# Editing a minibinder against a Sphingomonas cytidine deaminase

The target is a cytidine deaminase from an unclassified Sphingomonas, possibly a single domain of it, and the binder is a 94-residue helical miniprotein.

Target sequence: MNDVKPQHLIAEARKAARNAYAPYSGFGVGAAVLLTDGTIVTGANFENASYGLSLCAETVALATISAQGRLRDVAEIGVIGGLIGPDGPQGTTPVSPCGRCRQIINEAAQLGDRDLPIHCGAAEGDAITTYKLSELLPAAFGPKDLL

Starting binder: GVEEEFERMSFLELFRLMAYVIRTDKFSREFIRALVKAMLEKVREENERQKMFVAGNLLDLYYMYGKEFVRDALEYVRDNLPYDAQYYVRFFFN

The structures and outcomes described here are model predictions, and none has been tested experimentally. Target residues are always labelled as such; all others belong to the binder.

The starting design sits on the target through helices 2 and 4. On helix 2, F15 lies against target Y24, S25 and Y51, and R16 hydrogen-bonds to the nearby backbone. R23 reaches among target F27, V29, V95 and P97, forming a salt bridge with target E58 and hydrogen bonds with the backbone of target S96. On helix 4, F53 meets target Y51, D60 pairs with target R100, and Y63 covers target G99, Q103 and L137.

Each design is made from, and compared with, the best so far, called the incumbent.

## 1. G56->E

The predicted interaction with the target benefits from G56->E. Glycine barely reaches target R100, whereas glutamate forms a salt bridge with it and rests against target Y51 and G52. Filling vacant space and complementing a positive charge may both help. This design becomes the incumbent.

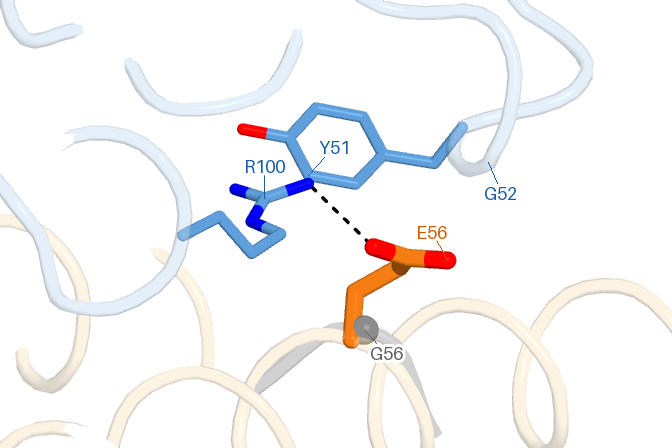
G56->E beside target Y51, G52 and R100, with the old side chain gray, the new one orange and target residues blue. These views use one predicted model apiece and draw its polar contacts as dashes; the text counts only contacts that most of the models share.

## 2. L12->M

The L12->M mutant is classed as neutral for predicted affinity. Leucine and methionine both only graze target Y24, so exchanging these hydrophobic residues changes little. The incumbent stays.

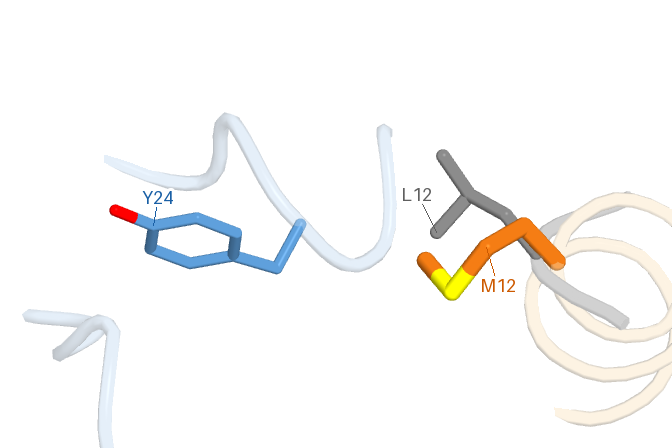
L12->M beside target Y24.

## 3. L12->F, F15->I, R16->K, E56->P

The modelled complex bearing L12->F, F15->I, R16->K and E56->P is likely about as tight as the incumbent's. F12 and I15 make no lasting contact, K16 loses the hydrogen bonds to the backbone of target P23 and Y24, and P56 keeps target Y51 but gives up the salt bridge. F53 gains contact with target Y24, yet the contacts hardly explain why so much loss is tolerated. The edits are not kept.

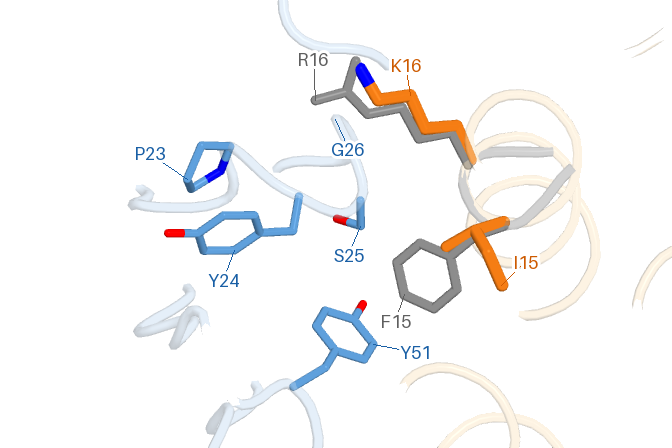
R16->K and F15->I with target P23, Y24, S25, G26 and Y51.

## 4. F15->L, A19->Q, T24->F, K26->S

For predicted binding, F15->L, A19->Q, T24->F and K26->S are together strongly detrimental. The binder cannot be placed reliably, so its new contacts are unknown. A19 sits against target S25 and T24 against target T93, where larger side chains might crowd the interface, but no single edit can be blamed. All are discarded.

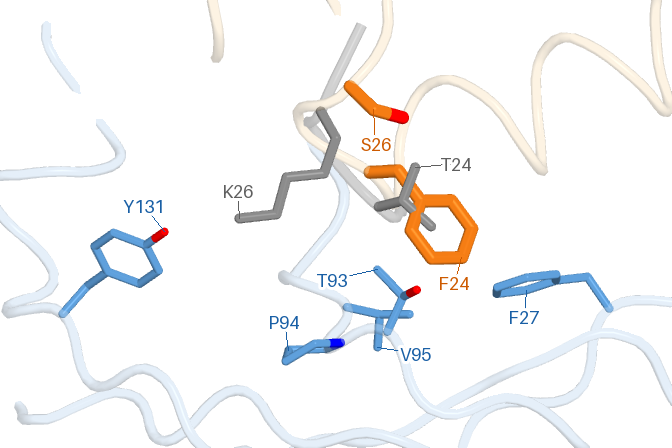
T24->F and K26->S with target F27, T93, P94, V95 and Y131.

## 5. F15->Y

Introducing F15->Y lowers the predicted affinity. Tyrosine keeps target Y24 and S25 but loses target Y51. F53 also parts from that residue, and R23 from target C98. The added hydroxyl may suit this aromatic cluster poorly, and F15 stays.

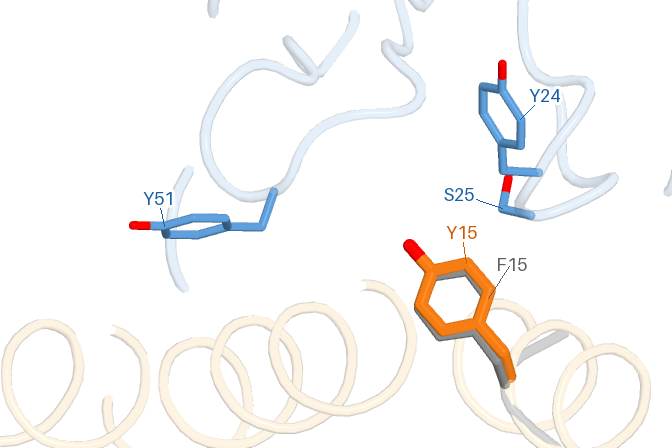
F15->Y with target Y24, S25 and Y51.

## 6. F53->L

Relative to the incumbent, F53->L is predicted to bind worse. Leucine still touches target Y51, but F15 loses its packing against target Y24, as do L59 and D60 against target R100. The ring at position 53 may help seat both helices, and it is retained.

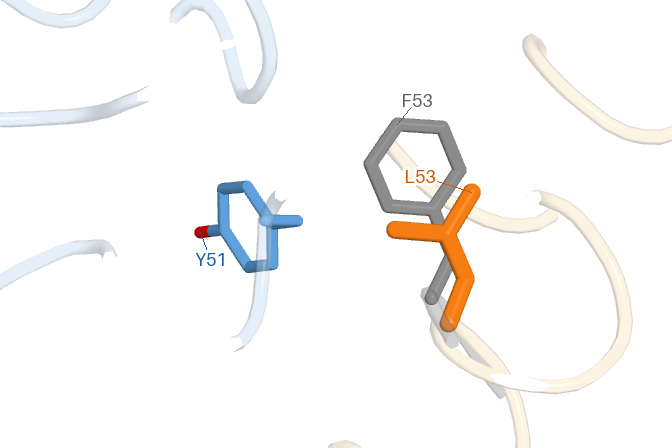
F53->L beside target Y51.

## 7. R23->Y, D25->Y, M52->Q, M64->R

With R23->Y, D25->Y, M52->Q and M64->R, the computed interaction suffers greatly, and no dependable binding arrangement emerges. The edits remove the charges that pair with target E58 and R102, and put an arginine where M64 lay against target R102. Repulsion is plausible, though the edits cannot be separated here. The incumbent stands.

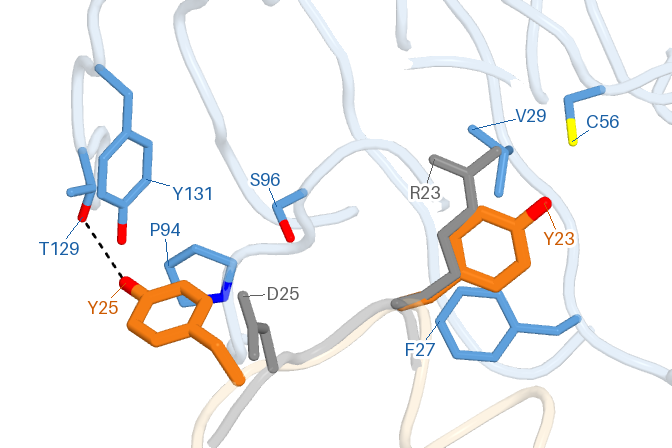
R23->Y and D25->Y with target residues including F27, V29, S96 and Y131.

## 8. L12->M, R49->E, M52->E, Y88->E

The prediction classes the combination of L12->M, R49->E, M52->E and Y88->E as affinity-enhancing. Where M52 only brushed the target, E52 hydrogen-bonds to target S50 and the backbone of target G52. E49 has no stable contact, while E88 skims target G52 and M12 still grazes target Y24. Y63 exchanges target L137 for target R100.

The new hydrogen bonds are the most visible explanation, since a carboxylate is a good acceptor for a loop's polar groups, but E52 is not isolated. All four edits enter the incumbent.

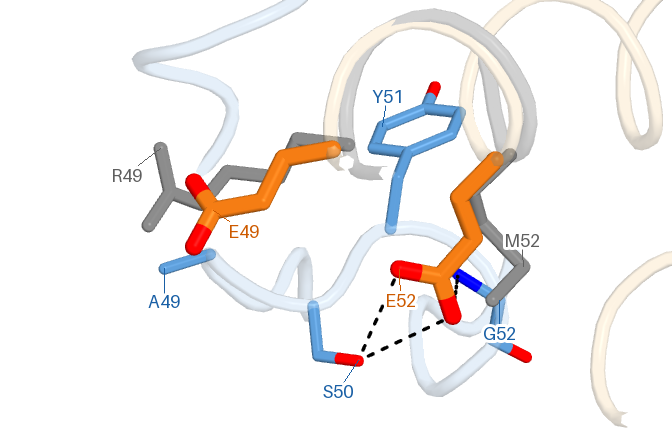
M52->E and R49->E with target A49, S50, Y51 and G52.

## 9. E7->K, K51->M

The complex bearing E7->K and K51->M is predicted to be tighter than the incumbent's. Neither position steadily touches the target before or after, and D25 loses its salt bridge with target R102. The contacts do not explain the gain. Both edits are carried forward.

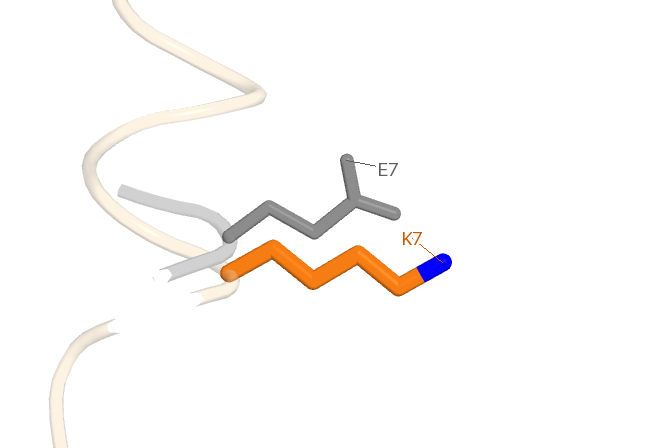
E7->K, with no target residue close enough to be drawn.

## 10. F53->D

For modelled binding, F53->D is severely detrimental. Aspartate still meets target Y51, but F15 loses target Y24, and E52 loses its hold on target S50. As with leucine, the disturbance spreads to neighbours, and a small charged group is probably an even poorer partner for an aromatic ring. F53 stays.

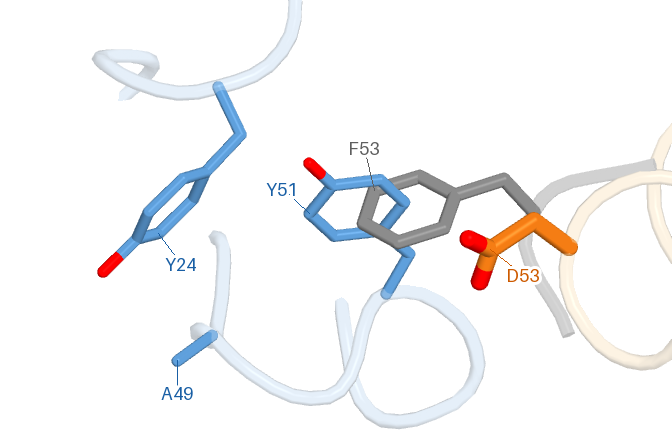
F53->D with target Y24, A49 and Y51.

## 11. E56->Y, D60->A

Introducing E56->Y and D60->A leaves the predicted affinity about the same. Y56 lies against target Y51 and R100, while A60 scarcely reaches the target. The salt bridges to target R100 vanish, along with D60's hydrogen bonds to the target backbone. Tyrosine packing may compensate, or these polar contacts may be worth less than they appear. Neither edit is kept.

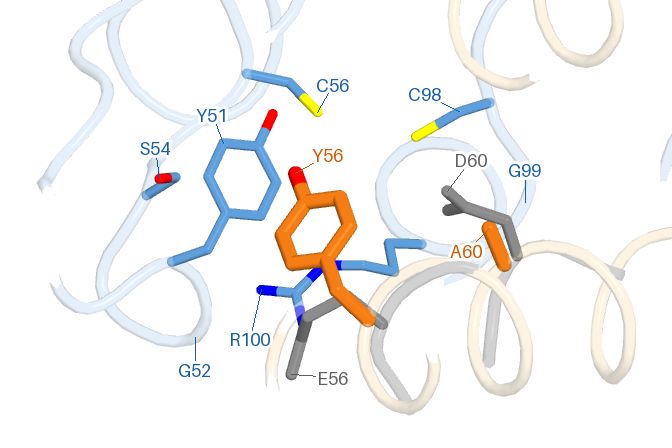
E56->Y and D60->A with target residues including Y51, G52, C98, G99 and R100.

## 12. I22->V, R23->K, K26->R, Y63->I

Against the incumbent, the design with I22->V, R23->K, K26->R and Y63->I is expected to bind far worse. V22 and R26 keep their predecessors' contacts. K23 preserves the salt bridge with target E58 but loses target V29, P97 and C98, and I63 falls short of target L137. Lost packing may be responsible, though its share at each site is unknown. The edits are dropped.

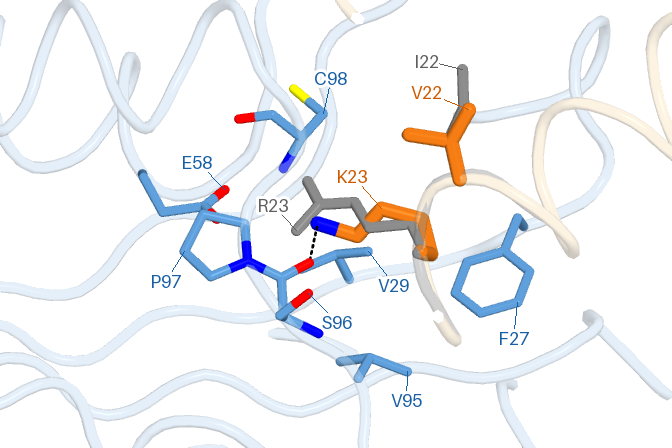
R23->K and I22->V with target residues including F27, V29, E58, V95 and C98.

## 13. F15->Y, Y62->H

The predicted interaction suffers with F15->Y and Y62->H. This time Y15 keeps phenylalanine's contacts and adds a hydrogen bond to target Y51. H62 loses a faint touch on target A139, and R23 again loses target C98. A new hydrogen bond need not repay the cost of taking a hydroxyl out of water, although H62 may also contribute. The incumbent remains.

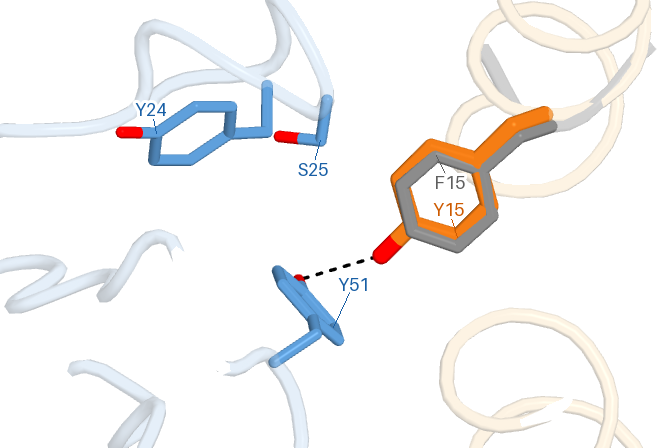
F15->Y with target Y24, S25 and Y51.

## 14. R23->Y

The R23->Y mutant comes out as affinity-neutral in the model. Tyrosine keeps target F27, V29, V95 and C98 and the backbone-to-backbone hydrogen bond with target S96. The salt bridge with target E58 goes, while D25 regains its own with target R102.

This pocket seems to need filling more than it needs a positive charge, and R23->Y alone probably does not account for design 7. R23 stays.

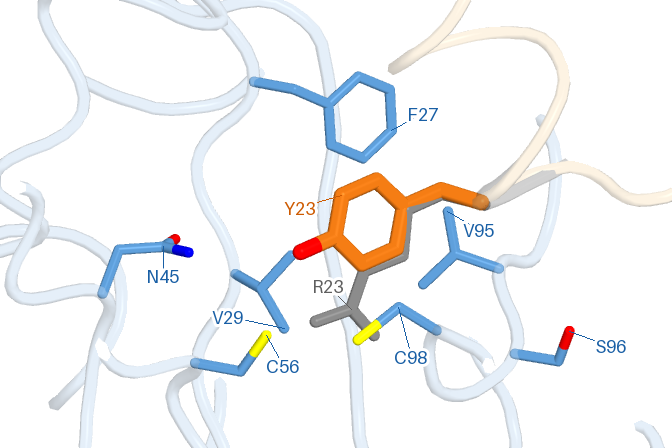
R23->Y with target residues including F27, V29, V95, S96 and C98.

## 15. Y63->Q

The modelled complex bearing Y63->Q is likely looser than the incumbent's. Both side chains touch target G99 and Q103, but only the incumbent's tyrosine reaches target L137. A broad ring presumably covers this partly hydrophobic surface better than a flexible amide. The edit is rejected.

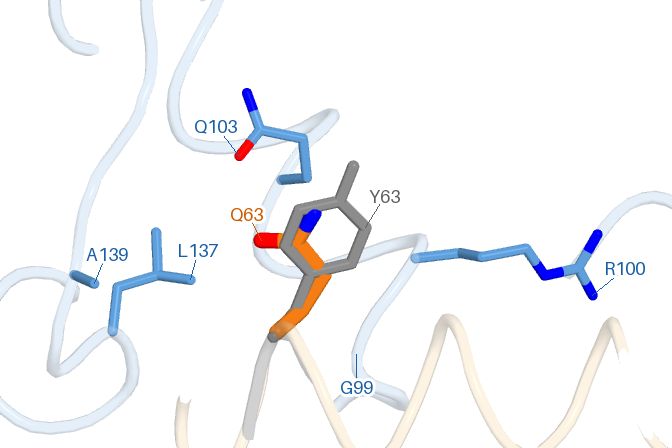
Y63->Q with target G99, R100, Q103, L137 and A139.

## 16. A19->E, R23->T, F53->I, G66->A

Together, A19->E, R23->T, F53->I and G66->A are highly detrimental to predicted binding, and the binder's placement becomes uncertain. Losing the F53 ring was already costly, threonine is probably too short for the R23 pocket, and glutamate may crowd target S25. These remain suspects only, and no edit is kept.

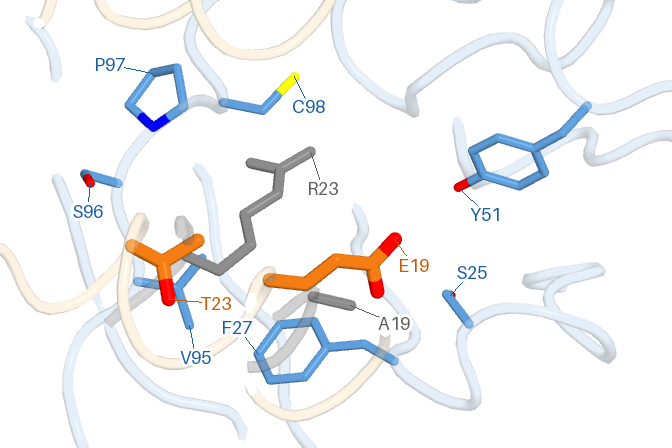
R23->T and A19->E, laid onto the earlier design's pose, with target residues including S25, F27, Y51 and V95.

## 17. R16->Q

Introducing R16->Q roughly maintains the computed affinity. Glutamine loses the hydrogen bond to the backbone of target P23, but keeps the one to target Y24 and still lies against target S25. A positive charge appears dispensable here. The incumbent is unchanged.

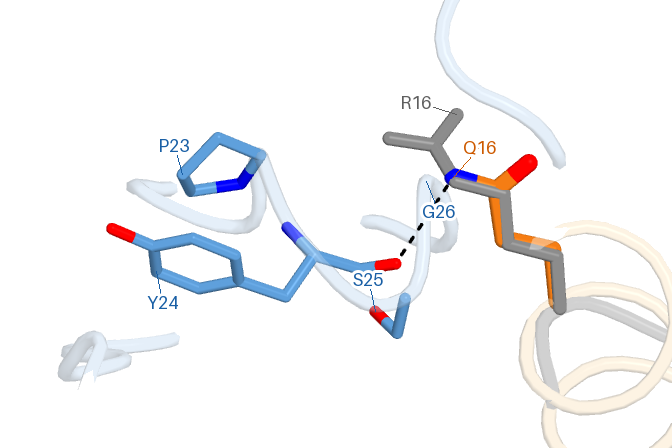
R16->Q with target P23, Y24, S25 and G26.

## 18. Y63->M, G66->D

Relative to the incumbent, the design with Y63->M and G66->D is predicted to bind worse. Methionine, like glutamine and isoleucine, keeps target G99 and Q103 but misses target L137. D66 loses glycine's slight contact with target P138. The result fits a preference for the ring, though replacing a loop glycine could also matter. Both edits are dropped.

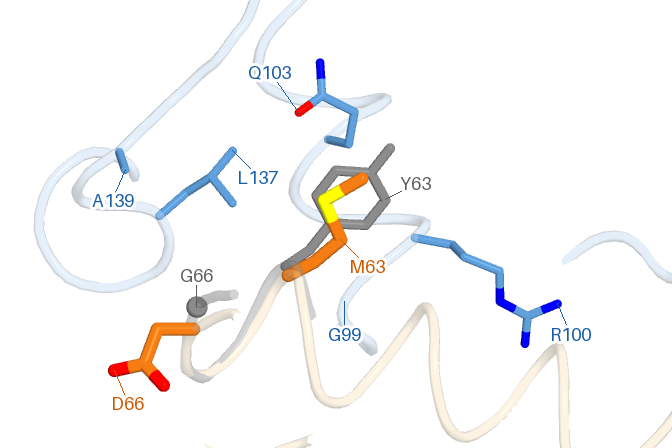
Y63->M and G66->D with target G99, R100, Q103, L137 and A139.

## The final design

The best overall is design 9, which carries E7->K, L12->M, R49->E, K51->M, M52->E, G56->E and Y88->E. It is predicted to bind far better than the start, and its interface is modelled with confidence.

Final binder: GVEEEFKRMSFMELFRLMAYVIRTDKFSREFIRALVKAMLEKVREENEEQMEFVAENLLDLYYMYGKEFVRDALEYVRDNLPYDAQYEVRFFFN

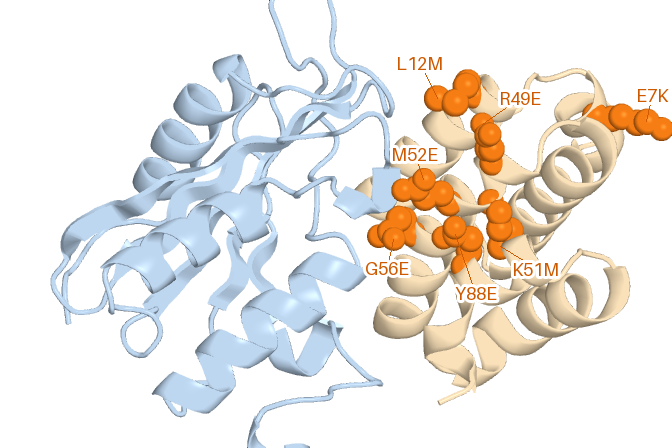
The final complex, with the target pale blue, the binder pale orange and side chains that differ from the start as orange spheres.

## What this target wants

The predictions favor aromatic packing: phenylalanines at binder positions 15 and 53 around target Y51, and tyrosine at 63 across target G99, Q103 and L137. Individual contacts can be spared, since design 3 tolerates isoleucine at 15 among other edits, and design 8 improves without the contact to target L137.

Binder position 23 appears to need a bulky side chain spanning target F27, V29, V95 and C98, with arginine or tyrosine serving. At 56, glutamate is favored over glycine, perhaps mainly for reaching target Y51, as the proline and tyrosine tolerated in combinations also do. Glutamate at 52, hydrogen-bonded to target S50, belongs to a favored combination, and position 16 accepts either arginine or glutamine.

The predictions disfavor tyrosine at 15 and the loss of the ring at 53 or 63, especially aspartate at 53. Larger residues at 19, and lysine or threonine at 23, also deserve caution, although they appear only alongside other edits.